Scientist: The target is the muscle fatty acid-binding protein from Culicoides: MAVWEGKKYKLSDSSNFEEYMKELGVGFLTRKVGNSTYPTVELVKNDDGSFTLNTLSTFKNTSIKFKPGEEFDEETVDGRKVKSVCTFEGENKLVHDQKGDKPTQIVREFKEDEMTAVMTVNNVVCTRTYKLAA

The starting nanobody, numbered sequentially along its chain, is: QVQLVETGGGLVQAGGSLRLSCAASGNIFRMIGAGWFRQAPGKQRELVAAILMGGKIEYADSVKGRFTISRDNTKGSVYLQMNSLKPEDTAVYYCAAVFLGESNTLEEYWGRGTQVTVSS

The predicted pose of the binder on its target:
């Protein structure tokens, strides 16, 4: 059983998220909304070998479902419609590539008490740290 | 598509008050944040006040204690009460709002602006 199974991680700290959103072309007020939102993340292994990544926030909940290495369609919260791929490095590091005009990568490393998301677009790197909530 | 329309601008003497209103029109699903911005001639547009999810409110330091942002969810309206106005508050004031659209993406809209002129 992987360390993340049955756990929820709530955002506690962000570094460089304003710059990350700005590089993606996110509007000023929308960046204010993003900086004031503290989502909860949950990764679920489904019975069919696929995975679901849930993101829970006060204004909406989102889910992506994927099989490792298989391309899927994703519409991001900021409105990009991209092809995406998720893969694992070991059991606990999820690499999420969002393709398109401005390719982005989100590397989520899950540990017992925290999850760290390192988000990259062009030369901008944003780190968001989530703490175990449940 | 949402349109934002500002009203309530005009000419006022220093020390006076104005109340700006911002009405949303068109197909509205959910406003999750709103703000007032201003731009004086030769200057960059700046945040004046924002009201975000959970009722979180932010003000520019230059307007704290003088300006109050509020919203009326039943009318889809956003307001800026401006008291103790100074000539330095002279600018075009813009309303902006972020909505959760039908596709569950964040959509940001801006009004055309309303002129506020504070004479000394």
């Amino acid at each position: 059983m992987a360390v993340w199974e049955g756990k929820k991680y709530k955002l506690s700290d962000s570094s460089n998220f304003e710059e990350y959103m700005k590089e993606l072309g996110v509007g000023f007020l929308t960046r204010k909304v993003g900086n004031s939102t503290y989502p909860t993340v949950e990764l679920v292994k489904n019975d069919d070998g696929s995975f679901t990544l849930n993101t829970l926030s006060t204004f909406k909940n989102t889910s992506i479902k994927f099989k490792p290495g298989e391309e899927f369609d994703e519409e991001t919260v900021d409105g990009r419609k991209v092809k995406s791929v998720c893969t694992f490095e070991g059991e606990n590091k999820l690499v999420h590539d969002q393709k398109g005009d401005k390719p982005t990568q989100i590397v989520r490393e899950f540990k017992e008490d925290e999850m760290t998301a390192v988000m990259t677009v062009n030369n901008v790197v944003c780190t968001r740290t989530y703490k175990l909530a449940a | 598509q949402v349109q934002l329309v500002e009203t309530g601008g005009g000419l006022v003497q220093a020390g006076g008050s104005l109340r700006l209103s911002c009405a949303a029109s068109g197909n509205i699903f959910r406003m999750i944040g709103a703000g007032w911005f201003r731009q004086a001639p030769g200057k960059q547009r700046e945040l004046v006040a924002a009201i975000l999810m959970g009722g979180k409110i932010e003000y520019a330091d230059s307007v704290k204690g003088r300006f109050t942002i509020s919203r009326d969810n039943t009318k889809g309206s956003v307001y800026l009460q401006m008291n103790s106005l100074k000539p330095e508050d002279t600018a075009v004031y813009y309303c902006a709002a972020v909505f959760l659209g039908e596709s569950n993406t964040l959509e940001e809209y801006w009004g055309r602006g309303t002129q506020v002129t504070v004479s000394s």

Colleague: All structures and binding effects here, however plausible, are computed rather than measured.

Scientist: What does p.Glu108Met, in the nanobody's CDR3, do?

Colleague: It is expected to hurt badly. Glu108 rests against the target's Gly27 and Leu29 and hydrogen-bonds to Thr30 and the backbone of Leu29 and Thr30. The mutant has no reliable pose, probably because methionine cannot replace the carboxylate's bonds.

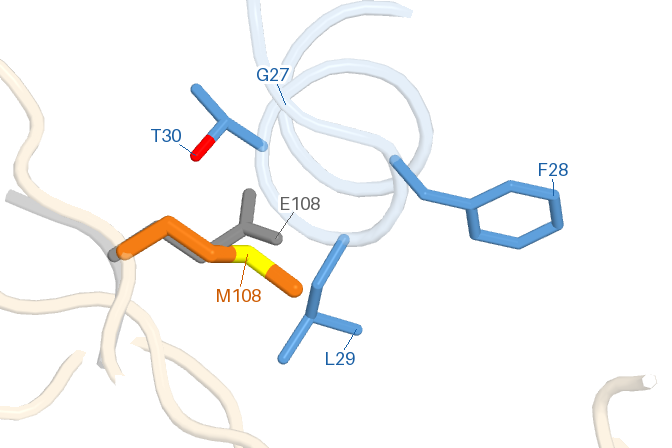
p.Glu108Met laid onto the earlier pose by target Gly27 to Thr30, with the old side chain gray, the new one orange and target residues blue. The close-ups each come from a single predicted structure, whose polar contacts are dashed; a bond that most other predictions lack is treated as absent in the text.

Scientist: And p.Asn104Gly, p.Thr105Ile and p.Glu108Tyr together, all in CDR3?

Colleague: They are expected to hurt. Tyr108 still lies against target Gly27 and Leu29 but makes none of glutamate's hydrogen bonds. Gly104 loses a backbone bond to target Lys60, and Ile105 trades target Gly79 for Val77. The lost bonds may matter, but the blame cannot be divided.

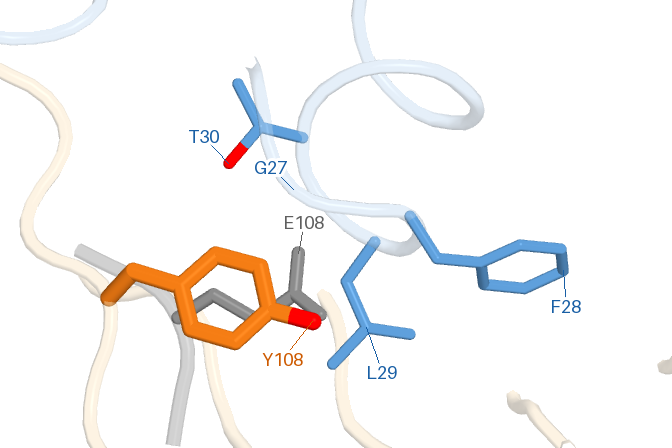
p.Glu108Tyr beside target Gly27, Phe28, Leu29 and Thr30.

Scientist: How about p.Arg30Lys in CDR1?

Colleague: Predicted binding stays about the same. The nanobody's Arg30 has no consistent target contact here, and lysine keeps the charge while only grazing target Phe59. The parent sequence stands.

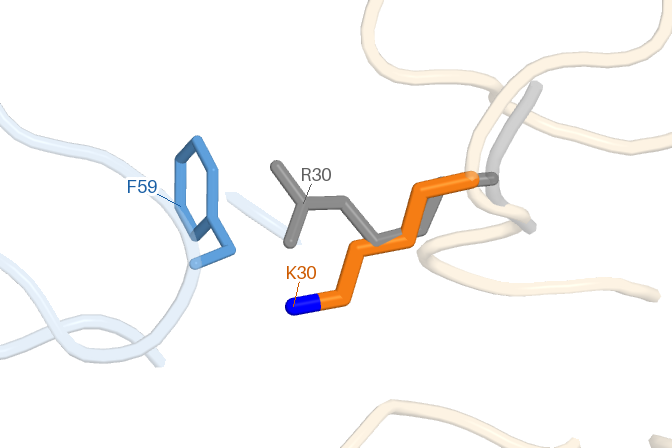
p.Arg30Lys near target Phe59.

Scientist: Suppose we combine p.Arg30Asn with p.Ser103Thr and p.Leu106Phe in CDR3.

Colleague: That is expected to hurt. Asn30 stays clear of the target, while Thr103 gains a hydrogen bond to target Glu75. Phe106 touches target Thr30, Phe59 and Val77 as leucine does, but loses the backbone-to-backbone bond with Val77. Perhaps the ring displaces the loop, though that mutation is not isolated.

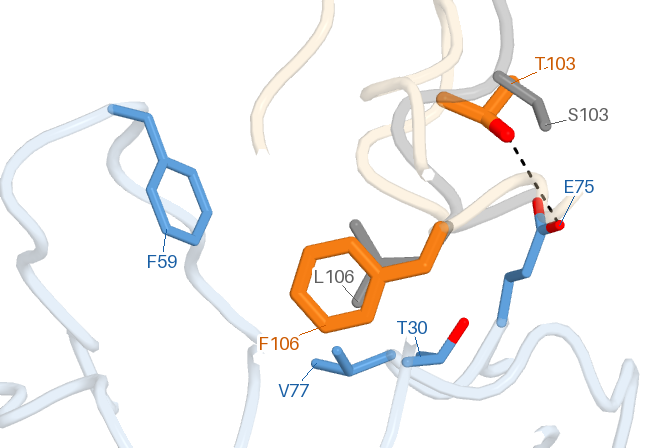
p.Leu106Phe and p.Ser103Thr with target Thr30, Phe59, Glu75 and Val77.

Scientist: What about p.Ile32Met, p.Leu52Ala and p.Ala96Phe, one in each CDR?

Colleague: Expect them to hurt severely. In the parent sequence, Ile32 leans on target Phe59, Leu52 skims the target helix from Leu29 to Ser36, and Ala96 brushes Leu29. No dependable pose remains, so crowding at 96 or a gap at 52 is only a guess.

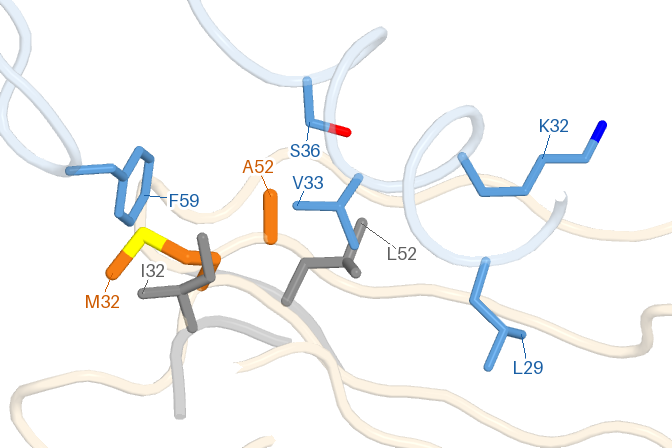
p.Leu52Ala and p.Ile32Met with target Leu29, Lys32, Val33, Ser36 and Phe59.

Scientist: What happens with p.Glu108Lys?

Colleague: This mutant is expected to hurt greatly, and it has no trustworthy pose. Glu108 meets the start of a target helix, where exposed backbone NH groups typically welcome a negative hydrogen-bond acceptor. Lysine, like methionine, presumably fails to supply one.

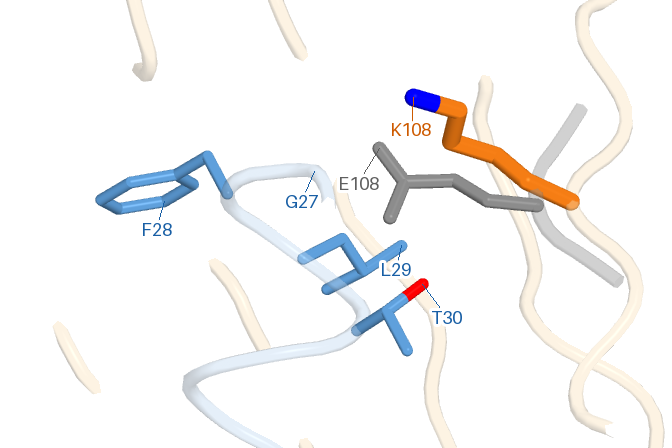
p.Glu108Lys beside target Gly27, Phe28, Leu29 and Thr30.

Scientist: And p.Gly35Lys in CDR1?

Colleague: It is expected to hurt a great deal. Gly35 just reaches target Leu29, and with lysine the complex cannot be placed confidently. A long, charged side chain probably has no room beside that leucine.

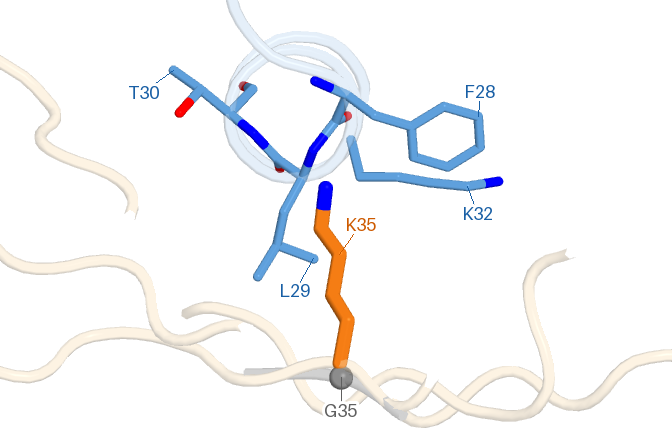
p.Gly35Lys laid onto the earlier pose near target Phe28, Leu29, Thr30 and Lys32.

Scientist: What does p.Ser103Val do?

Colleague: Valine there is expected to hurt. Both side chains make only glancing contact with target Glu75, so the contacts do not explain the difference.

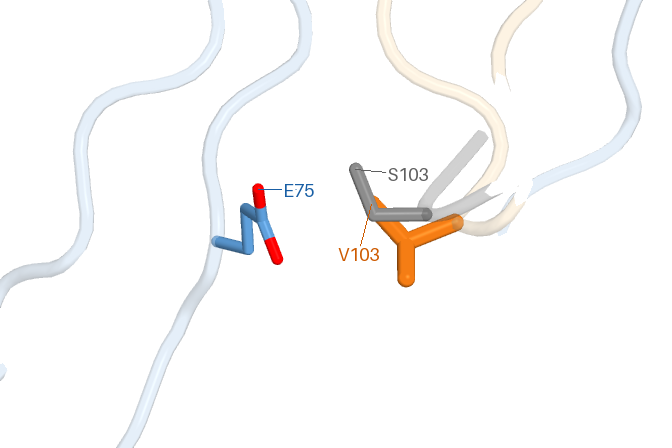
p.Ser103Val near target Glu75.

Scientist: How does p.Leu106Arg fare?

Colleague: It is expected to hurt sharply. Arg106 keeps target Thr30 and Val77 but loses Phe59 and the backbone bond to Val77, while the nanobody's Asn104 loses its bond to target Lys60. This largely nonpolar patch seems to suit leucine better than a long cation.

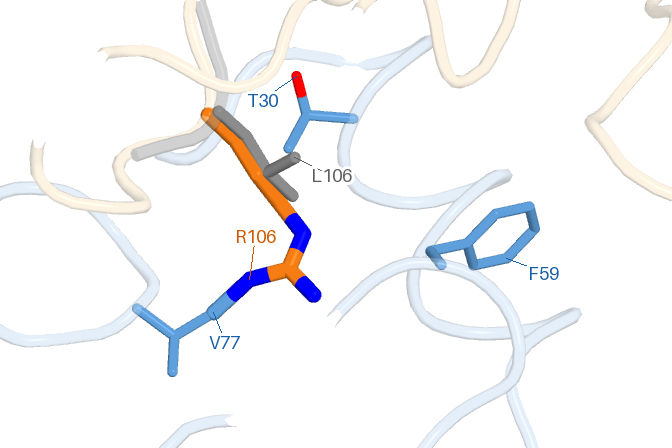
p.Leu106Arg among target Thr30, Phe59 and Val77.

Scientist: Take p.Ala34Ser in CDR1 with p.Leu52Arg and p.Glu58Thr in CDR2.

Colleague: The set is expected to hurt heavily, and no convincing pose emerges. It removes Glu58's salt bridge to target Lys32, puts a positive charge near that lysine, and adds a hydroxyl near target Leu29. Any of these could contribute.

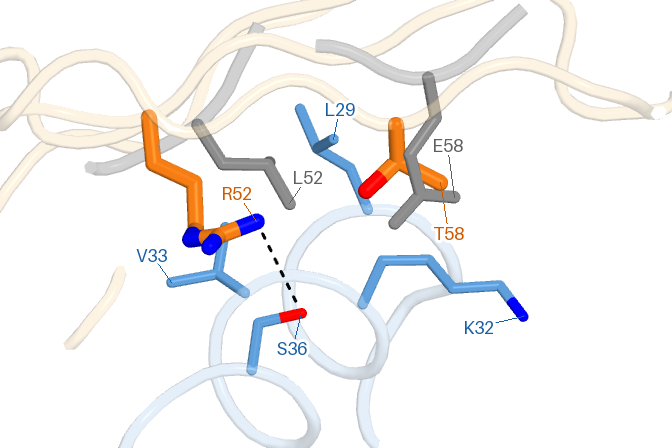
p.Leu52Arg and p.Glu58Thr with target Leu29, Lys32, Val33 and Ser36.

Scientist: What about p.Met53Pro in CDR2?

Colleague: That is expected to help, and the mutant becomes the parent sequence. Met53 lies against target Phe59, whereas Pro53 sits on Val33. The nanobody's Leu52 now settles against target Ser36, although its Leu100 leaves Phe59. Proline's rigid ring may hold CDR2 snugly against the helix.

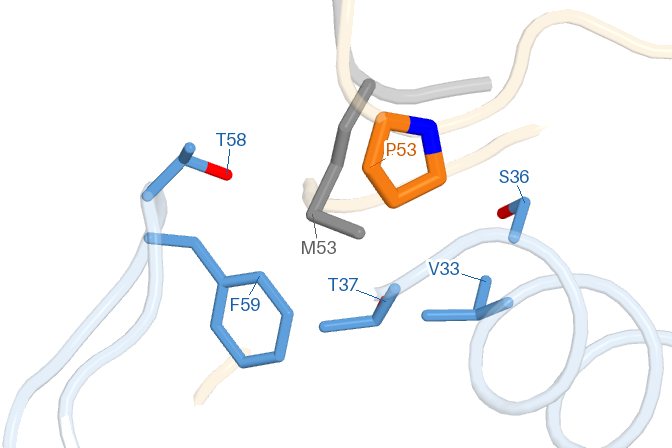
p.Met53Pro with target Val33, Ser36, Thr37, Thr58 and Phe59.

Scientist: On that background, what of p.Lys56Arg in CDR2 with p.Glu107Arg and p.Glu108Tyr?

Colleague: They are expected to hurt considerably. Arg56 only brushes target Ser36, which the nanobody's Leu52 no longer rests on, and position 107 still has no stable contact. Tyr108 keeps a hydrogen bond to target Leu29's backbone but loses those to Thr30. That fits a need for glutamate, though the added positive charge could also count.

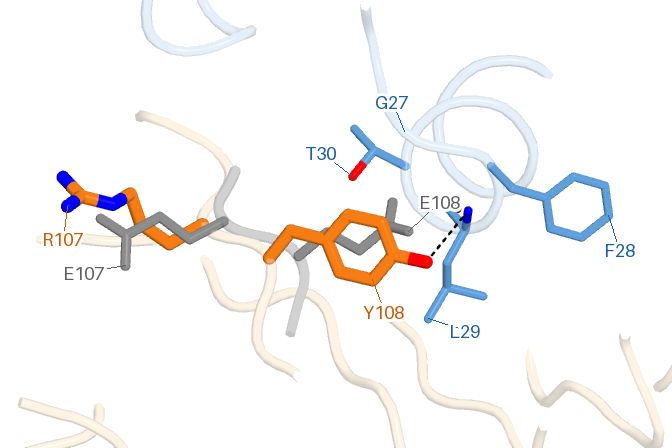
p.Glu108Tyr and p.Glu107Arg near target Gly27, Phe28, Leu29 and Thr30.

Scientist: And p.Asn104Gly alone?

Colleague: It is expected to make little difference, so it is not kept. Asn104's backbone bond and packing with target Lys60 dwindle to a light touch, suggesting that both are dispensable.

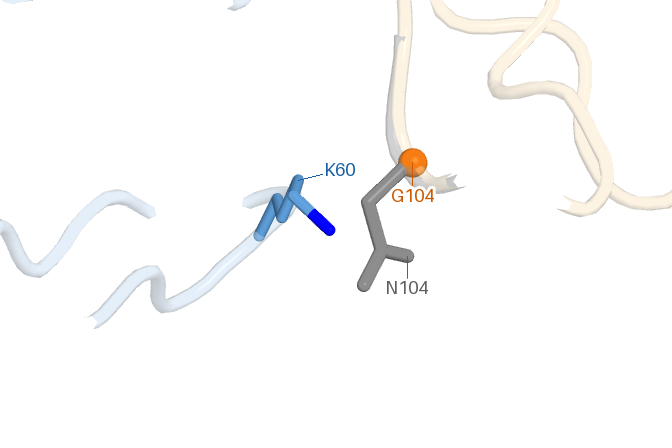
p.Asn104Gly beside target Lys60.

Scientist: What if p.Leu100Val, p.Gly101Thr and p.Asn104Gly come together in CDR3?

Colleague: They are expected to help, and all three enter the parent sequence. Val100 meets target Phe59 as well as the Lys60 that leucine touches, while Thr101 and Gly104 make only faint contacts. The nanobody's Glu102 gains a backbone bond to Lys60, and its Thr105 swaps packing on target Glu75 and Gly79 for a hydrogen bond to Glu75. The loop appears to reseat. Gly104 alone is neutral, and the other two are not isolated, so none takes sole credit.

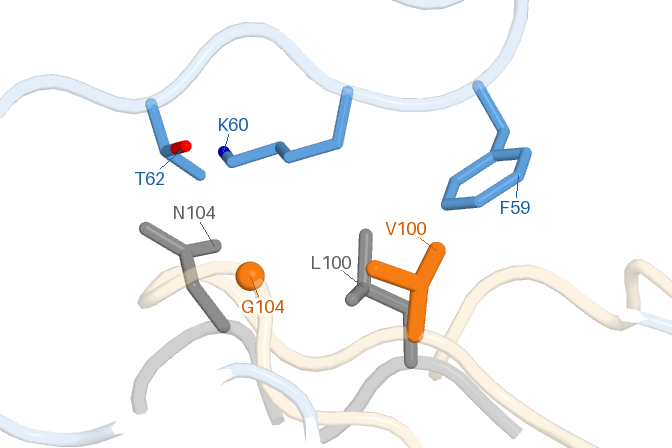
p.Leu100Val and p.Asn104Gly with target Phe59, Lys60 and Thr62.

Scientist: How about p.Gly35Trp, p.Val98Tyr and p.Glu102Trp?

Colleague: These are expected to hurt drastically, leaving no credible pose. In the parent sequence, Val98 nestles against target Leu29, Thr30 and Val33, Gly35 borders Leu29, and Glu102 has its backbone bond to Lys60. Large rings plausibly overfill the space by the helix, but the three effects cannot be separated.

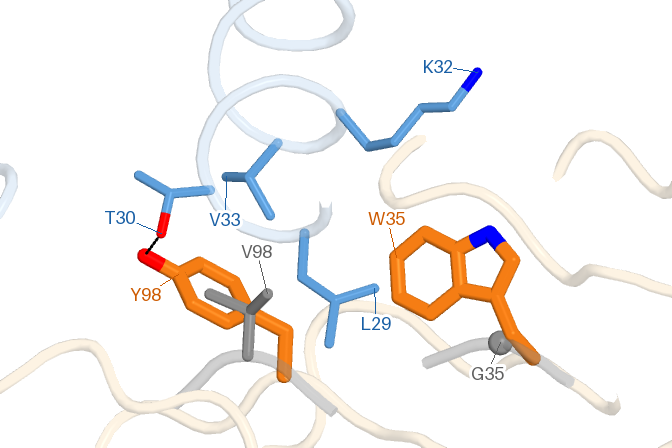
p.Val98Tyr and p.Gly35Trp with target Leu29, Thr30, Lys32 and Val33.

Scientist: And p.Arg30Ser?

Colleague: Predicted binding is essentially unchanged, and the parent sequence stays. Arg30 by now rests on target Phe59 and hydrogen-bonds to its backbone. Serine gives up both, while the nanobody's Thr105 regains target Gly79. Arginine's contacts apparently add little overall.

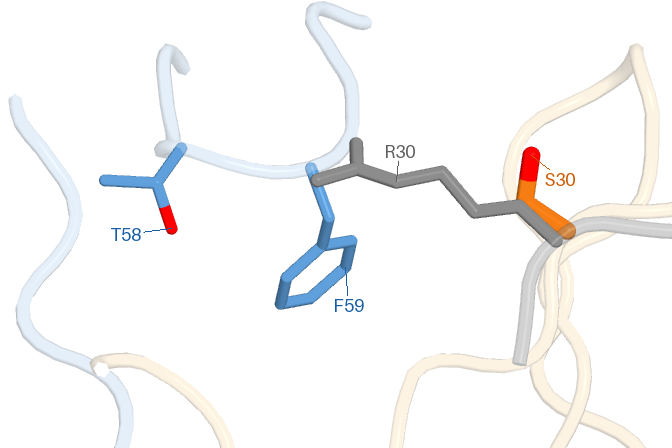
p.Arg30Ser near target Thr58 and Phe59.

Scientist: Which design comes out best?

Colleague: The one carrying p.Met53Pro, p.Leu100Val, p.Gly101Thr and p.Asn104Gly. It has a confidently modelled interface and is predicted to bind far better than the starting nanobody: QVQLVETGGGLVQAGGSLRLSCAASGNIFRMIGAGWFRQAPGKQRELVAAILPGGKIEYADSVKGRFTISRDNTKGSVYLQMNSLKPEDTAVYYCAAVFVTESGTLEEYWGRGTQVTVSS

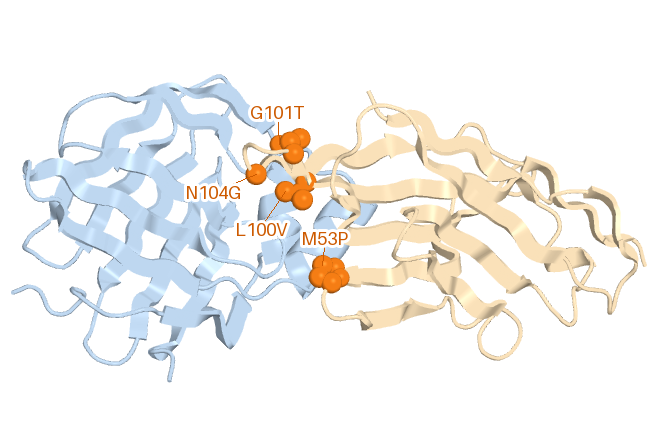
The whole final complex, with the target pale blue, the nanobody pale orange and side chains that differ from the start as orange spheres.

Scientist: So what does this target want from a binder?

Colleague: The predictions favor glutamate at nanobody position 108, bonding to target Leu29 and Thr30, and leucine at 106, touching target Thr30, Phe59 and Val77 with a backbone bond to Val77. Along the target helix they favor compact nonpolar side chains: the nanobody's Pro53, Ile32, Leu52 and Val98 all meet Val33, and its Gly35 leaves room by Leu29.

In the best model, nanobody Val100 covers target Phe59 and Lys60, Ser103 and Thr105 offer hydroxyls to target Glu75, and Glu58 pairs with target Lys32. Framework Phe37 and Leu47 rest on target Phe28, though neither is varied. Nanobody positions 30 and 104 tolerate some change.

The predictions argue against replacing the nanobody's Glu108, putting positive charge at its position 35 or 106, or placing valine at 103 and, less certainly, against adding bulk beside target Leu29.